Scientist: What surface does this minibinder cover on its target, a DUF4262 domain-containing protein from Alphaproteobacteria?

Target sequence: MPHQTPKSMTDELGAWNNGAGIPLETWTECEGNYRLAVGYAALLWPRFEAVGKYILVEGVSKENIEGFENQAGSTPKGVEWVLNHWHLADLHIHDDDNLSADKLLFVGNIVKEMWEAKLQTQFPDRPCTVEFYVPDDPEELWEYQVSFWQTAWDADEQE

Starting binder, 65 residues: FPAVSSWEQVKALSARDRVNFAALYYGQELFDAFRRGEMTEYQRKLFDRILRAYGLTEDDVDAAR

Here is the predicted structure of the unmutated complex.
């Protein structure tokens, strides 16, 4: 089942074309621009990196890797989880007025699907688990996040 | 702070440990800029979002270091 257009956008899309409405694709053609198209494509289809035993988002510094490795009780799963996570609300720090749970659910589910496919493409022999964390209270808008880790690390978890 | 491997584990940390976790993840310079009172507009917005996401106050950050 394809993802449904967020309900919070219904009035906006419906007002176009003298109230007949437009689909999301047409809205994007009218409201978007090529610079954002490049930015969103890179977000949805990023280049992940193998760094030592880890698979990480691009550009993680050695300092950050060592910082989390050096915590007491550190595990490879924990290191990958923390270094690969991002809070979806951080994407547009100046656009809180348009932030909503249904948009975060839409974007987060798509990012999870795209990253699953991209990781499988780049690292077919090193399966990853991609998590889209959805808070119990859907209005905790800052808690929606995506991360991933190599599935093998689940067996190495310290506890 | 103790090592974590999930957002739920981060939420279970003490306020002091959540401050230290966020500082390591987002960069110590952001938190140092707060302490100096010299944050840029971008740093201020990011810092405020971090506080909200981690359930922290400015006093929590001051108390943690």

Colleague: It covers an aromatic patch around F68 and W81, strand residue Y133, and a region where I93 and W142 lie near acidic D90 and D96. Residues written this way are the target's unless I say binder. Every structure and outcome here is computed, with nothing measured. Each step builds on the best design so far, the parent sequence.

Scientist: Take S to Y at position 5, a loop residue against K77, and R to Y at position 49 in helix 4, which contacts A89, I93 and W142 and salt-bridges D96. How does that rank against the parent sequence?

Colleague: Below it, by prediction. Binder Y5 hydrogen-bonds to G73's backbone and binder Y49 to D90, but the D96 bridge disappears, a plausible cost.

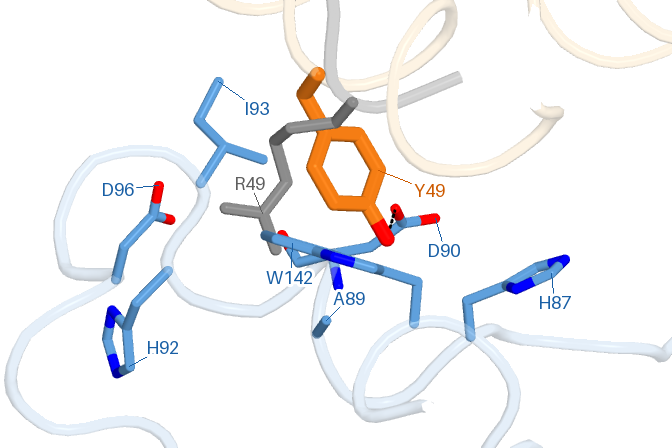
R to Y at position 49 near D90 and D96, with the old side chain gray, the new orange and target residues blue. Only one of the repeated predictions is pictured each time, with dashes for its possible hydrogen bonds; only those that persist from model to model count as bonds in the text.

Scientist: Say we swap L to Q at position 24 in helix 2, against G67 and F68. Gain, loss or no real change?

Colleague: No real change is predicted. Glutamine hydrogen-bonds to G67's backbone, perhaps offsetting a backbone bond lost between binder A3 and target A72.

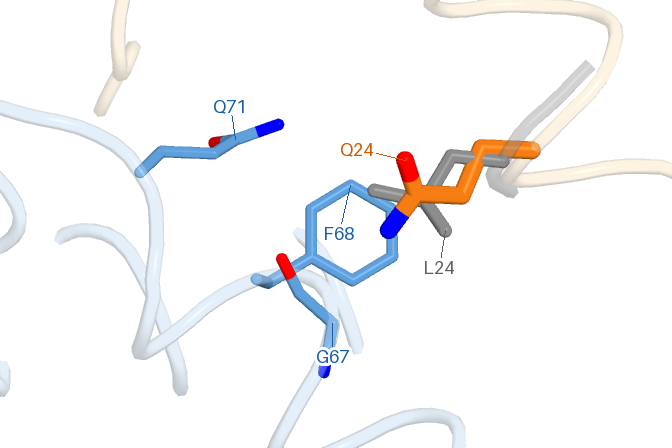
L to Q at position 24, with G67, F68 and Q71.

Scientist: What would you expect from A to R at both position 3, in the loop along A72, G73 and S74, and position 53, in helix 4 against W142?

Colleague: Expect roughly unchanged binding. The arginines pair with E157 and D90, respectively, but binder Y26 loses its D90 hydrogen bond, so the effects may cancel.

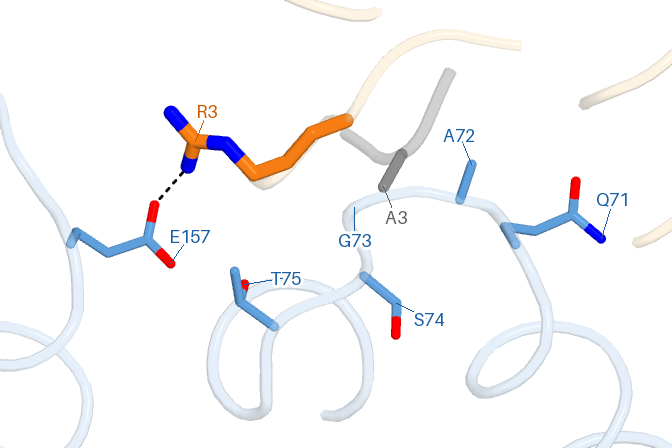
A to R at position 3, with G73, T75 and E157.

Scientist: Would K to A at position 45, in helix 4 against I93 and H94, plus A to G at position 53, beside W142, give me a better binder?

Colleague: No, a predicted equivalent. Both contacts nearly vanish, suggesting neither is essential.

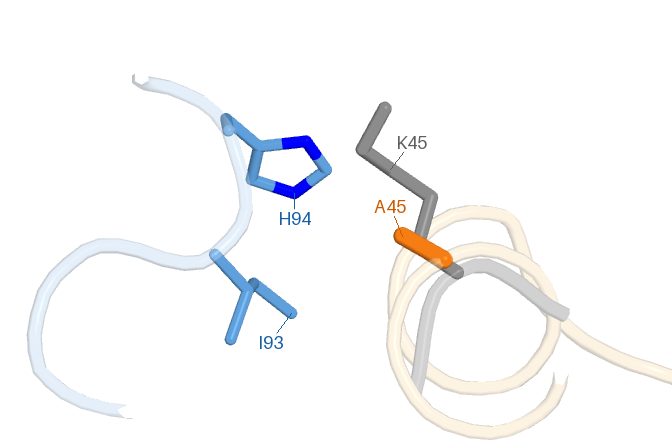
K to A at position 45, with I93 and H94.

Scientist: Now pair L to Q at position 24, beside F68, with R to K at position 49, D96's partner. True or false: it binds less well.

Colleague: False; it is predicted to bind better, and both swaps carry forward. Glutamine again bonds to G67, while lysine keeps the D96 bridge and bonds to the backbones of A89 and H92. Since glutamine alone is neutral, lysine probably supplies the gain, possibly with its help.

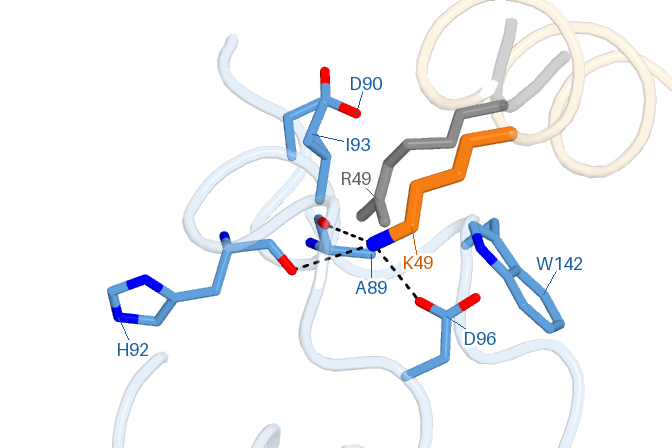
R to K at position 49, with A89, H92 and D96.

Scientist: This step has Y to F at position 25 in helix 2, which hydrogen-bonds to H85's backbone, and R to Y at position 35 in helix 3, without steady contact. Where does it rank?

Colleague: Above the parent sequence in the predictions, so both stay. Phenylalanine lies against V82 and H85, and may suit that partly nonpolar spot. Position 35 still has no lasting partner, though it could contribute indirectly.

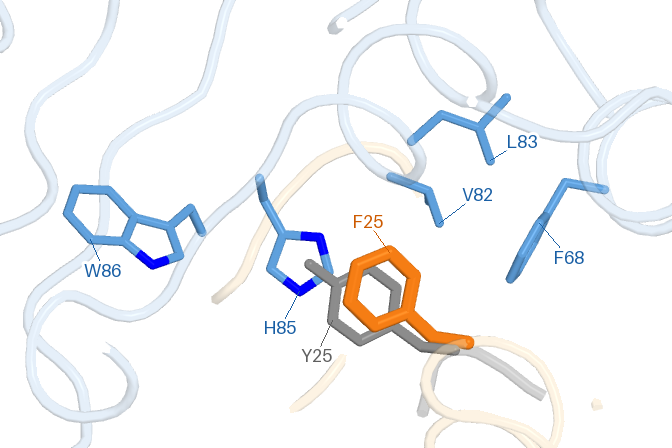
Y to F at position 25, with V82 and H85.

Scientist: Suppose we make Y to R at position 26, in helix 2 and bonded to D90, and K to Y at position 45, against I93 and H94. Gain, loss or neither?

Colleague: A predicted loss. Arginine salt-bridges D90, but tyrosine retains only H94, and contacts with W81, W142 and E143 drop away elsewhere. The added charge pair apparently cannot compensate.

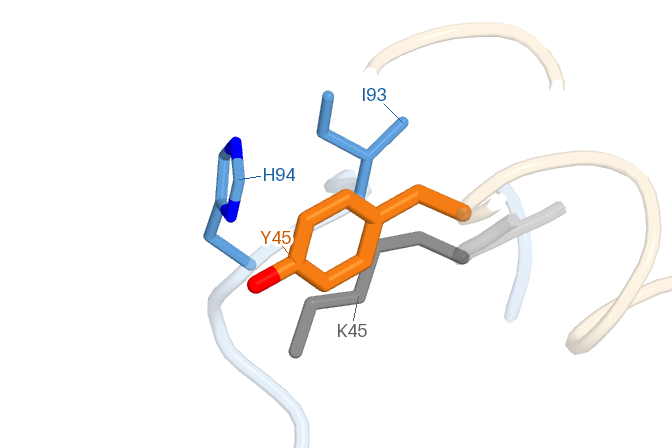
K to Y at position 45, with I93 and H94.

Scientist: At those same contacts, what do you expect from Y to I at position 26 and K to E at position 45?

Colleague: Expect much weaker binding. Isoleucine cannot hydrogen-bond to D90, and glutamate hardly reaches I93 or H94. Negative charge may also be unwelcome near this acidic region.

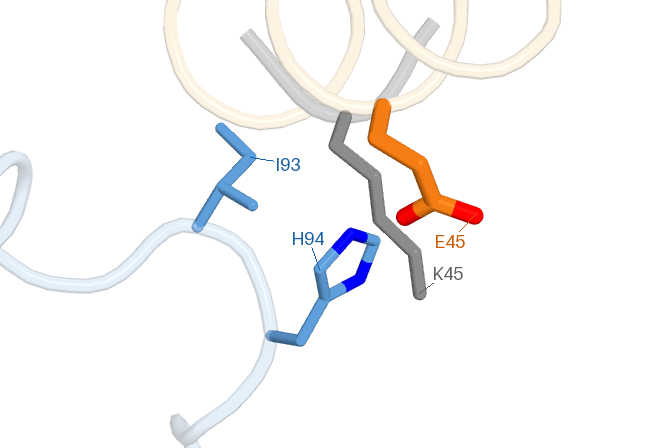
K to E at position 45, with I93 and H94.

Scientist: In helix 4, would L to V at position 46, which grazes D90 and I93, and R to A at position 52, which bridges D96 and touches W142, improve the binder?

Colleague: No, it is predicted to be worse. Valine meets I93 and alanine keeps W142, but that D96 bridge goes, which may explain it.

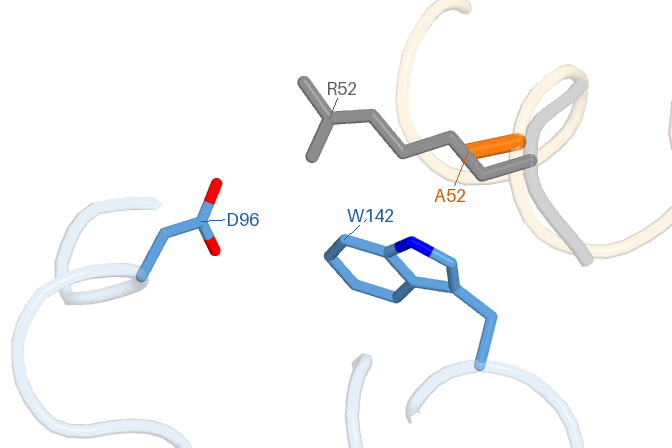
R to A at position 52, with D96 and W142.

Scientist: Consider F to G at position 1, the loop end touching F68 and Q71. True or false: binding suffers.

Colleague: False; predicted binding improves, and glycine joins the parent sequence. It only brushes Q71, which now hydrogen-bonds to binder Q24. Removing the ring may make room for that bond.

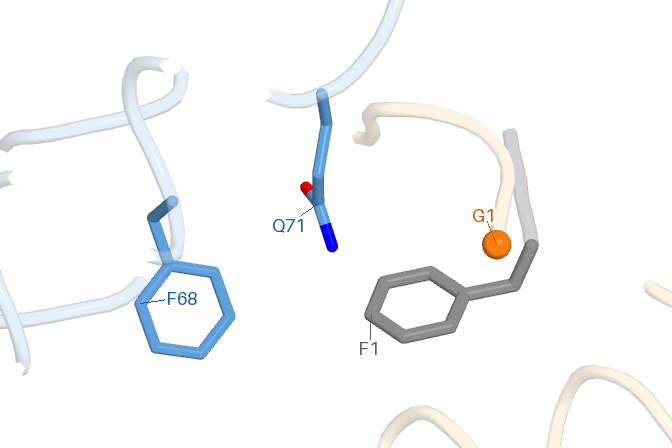
F to G at position 1, with F68 and Q71.

Scientist: How would you rank E to Y at position 8, in helix 1 and hydrogen-bonded to Y133, with A to I at position 53, beside W142?

Colleague: Below the parent sequence, as modelled. Isoleucine adds contact with H87 and tyrosine still touches Y133, but binder positions 8 and 11 both lose their hydrogen bonds to Y133, a likely penalty.

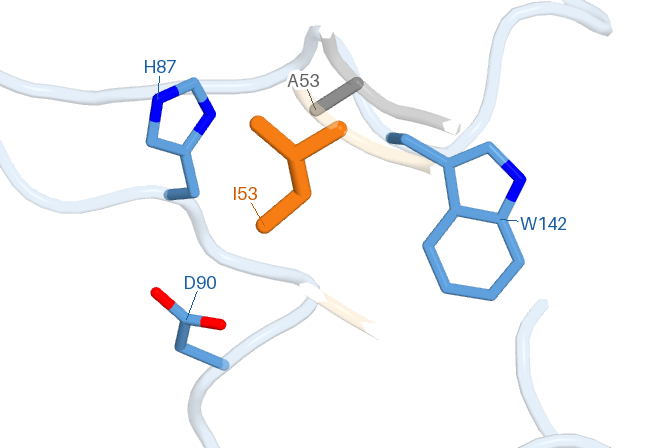
A to I at position 53, with H87 and W142.

Scientist: Say helix 1 gets E to R at position 8, Y133's partner, and V to I at position 10, against W81. Gain, loss or no change?

Colleague: A computed loss. Isoleucine keeps W81 and arginine pairs with D136, yet the same Y133 bonds disappear, again suggesting they matter.

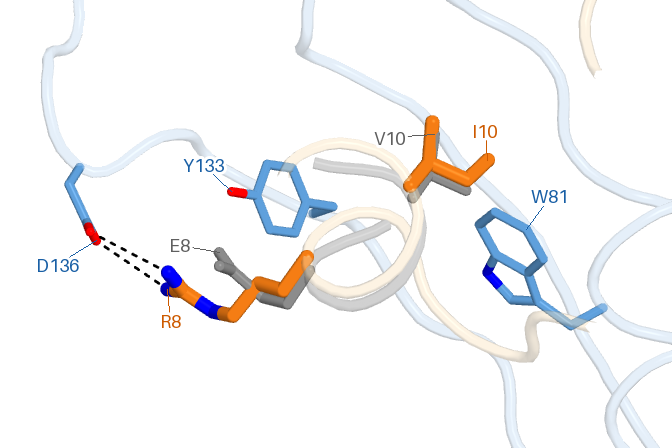
E to R at position 8 and V to I at position 10, with W81, Y133 and D136.

Scientist: What should I expect from E to M at position 8, bonded to Y133, and R to S at position 52, against W142?

Colleague: Expect weaker binding, probably. Methionine touches Y133 without preserving those bonds, and serine scarcely reaches W142. Either could be responsible.

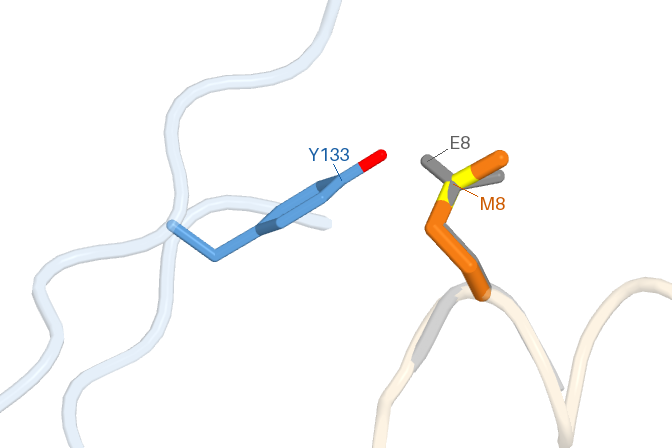
E to M at position 8, with Y133.

Scientist: Would I get a better binder by ordering R to D at position 36, in helix 3 without steady contact, and L to R at position 46, grazing D90 and I93?

Colleague: Yes, by prediction, and both carry forward. Arginine settles against I93, while aspartate has no stable partner. Elsewhere, binder S5 bonds to E157 and binder Y54 to H85, though other contacts go, including binder Y26's bond to D90. Positive charge may suit this region, but the contacts don't single out a cause.

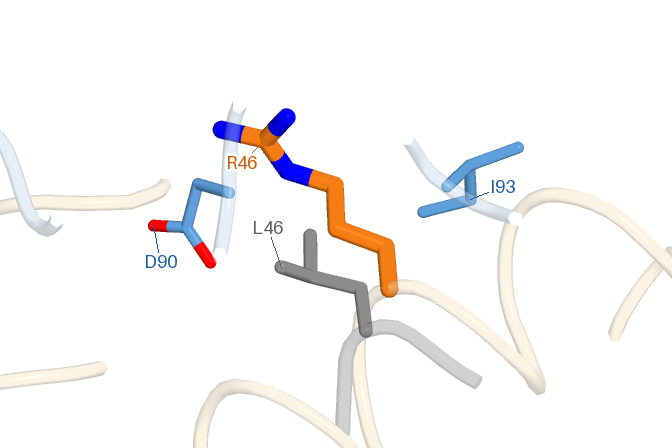
L to R at position 46, with D90 and I93.

Scientist: Take S to Y at position 6, a loop residue skimming W81, and R to Y at position 46, against I93. True or false: it binds less well.

Colleague: True, far less well in the predictions. Binder Y6 nestles against K77, G78 and W81 and bonds to E157, and binder Y46 keeps I93. However, binder A3 leaves G73 and S74, and binder S5 loses E157. A displaced loop or the missing charge could be to blame.

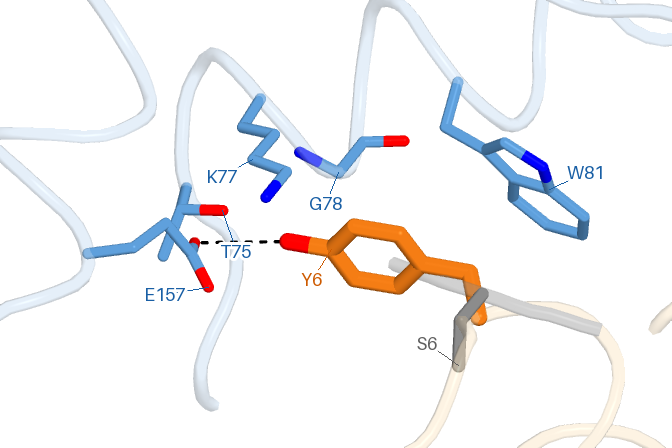
S to Y at position 6, with K77, G78, W81 and E157.

Scientist: Where would you rank A to V at position 3, against G73 and S74, with A to Q at position 53, against W142?

Colleague: Far below the parent sequence, as computed. Both keep their neighbours, and glutamine adds H87 and a bond to D90. Binder K11 loses its Y133 bond, but the contacts don't readily explain so large a drop.

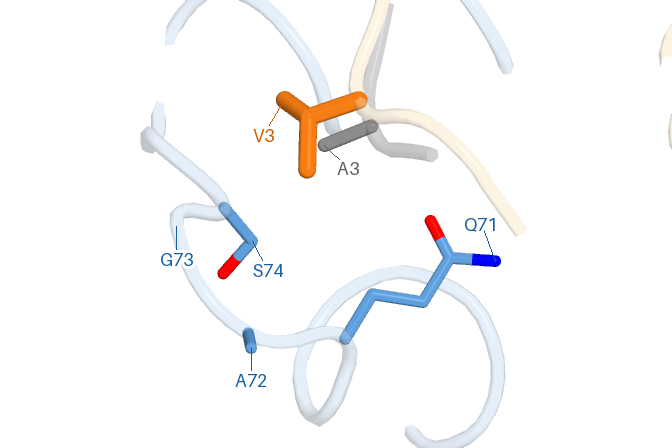
A to V at position 3, with G73 and S74.

Scientist: Say we swap F to L at position 25, among F68, V82, L83 and H85, and K to W at position 49, bonded to A89 and D96. Gain, loss or neither?

Colleague: A predicted loss. Leucine gives up V82 and L83. Tryptophan spreads across H87, A89, D90, I93 and W142, but like the earlier tyrosine cannot salt-bridge D96. Both changes plausibly hurt.

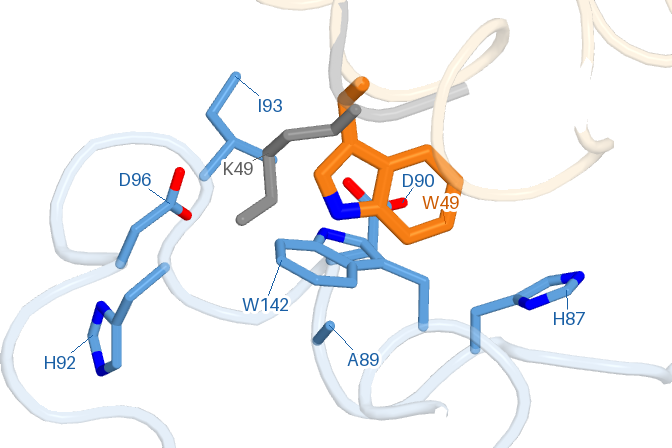
K to W at position 49, with A89, D96 and W142.

Scientist: What would you expect from G to P at position 1, which just brushes Q71?

Colleague: Expect about the same binding, so glycine stays. Proline also makes little contact, suggesting that dropping the aromatic ring matters more than glycine's flexibility.

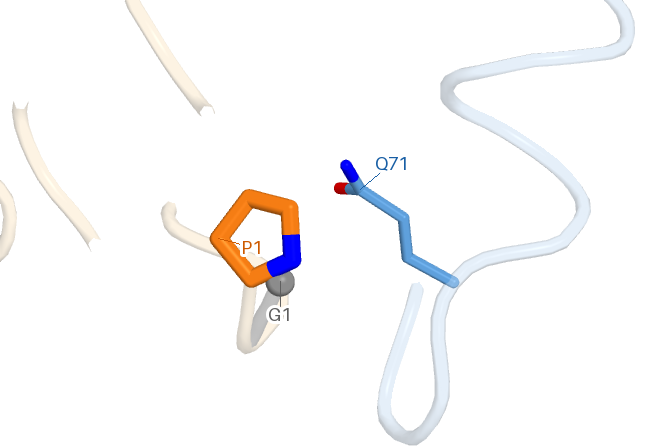
G to P at position 1, with Q71.

Scientist: Which design comes out best overall?

Colleague: The one carrying binder G1, Q24, F25, Y35, D36, R46 and K49. It is predicted to bind far better than the start, with a confidently modelled interface.

Its sequence: GPAVSSWEQVKALSARDRVNFAAQFYGQELFDAFYDGEMTEYQRKRFDKILRAYGLTEDDVDAAR

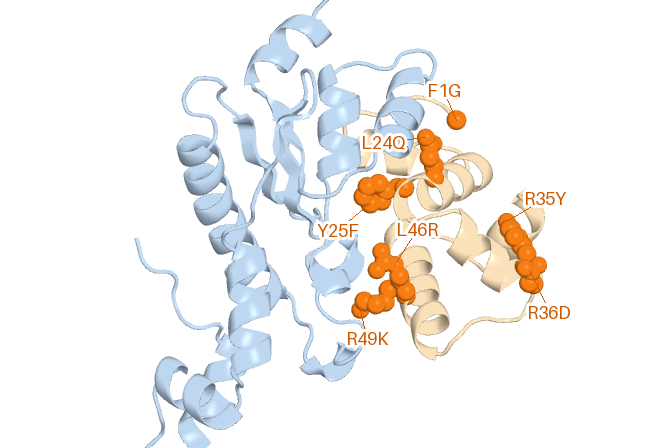
The whole final complex, with the target pale blue, the binder pale orange and side chains that differ from the start as orange spheres.

Scientist: So what does this target want from a binder?

Colleague: In helix 1, the predictions favor keeping tryptophan at position 7 and valine at 10 against W81, with glutamate at 8 beside Y133 and lysine at 11 bonded to Y133 and E143. In helix 2, they favor phenylalanines at 21 and 25 over F68, V82 and H85, and glutamine at 24 bonding to G67 and Q71, with a small residue at position 1 nearby. In helix 4, they favor positive side chains: lysine at 49 and arginine at 52 for D96, and arginine at 46 against I93.

They discourage aromatics at 49, shortening 52, replacing glutamate at 8, and changing 26 and 45 together. Alanine is the cautious choice at 53, although arginine and glycine appear tolerated. These warnings all come from paired swaps, so blame for any single residue remains an inference.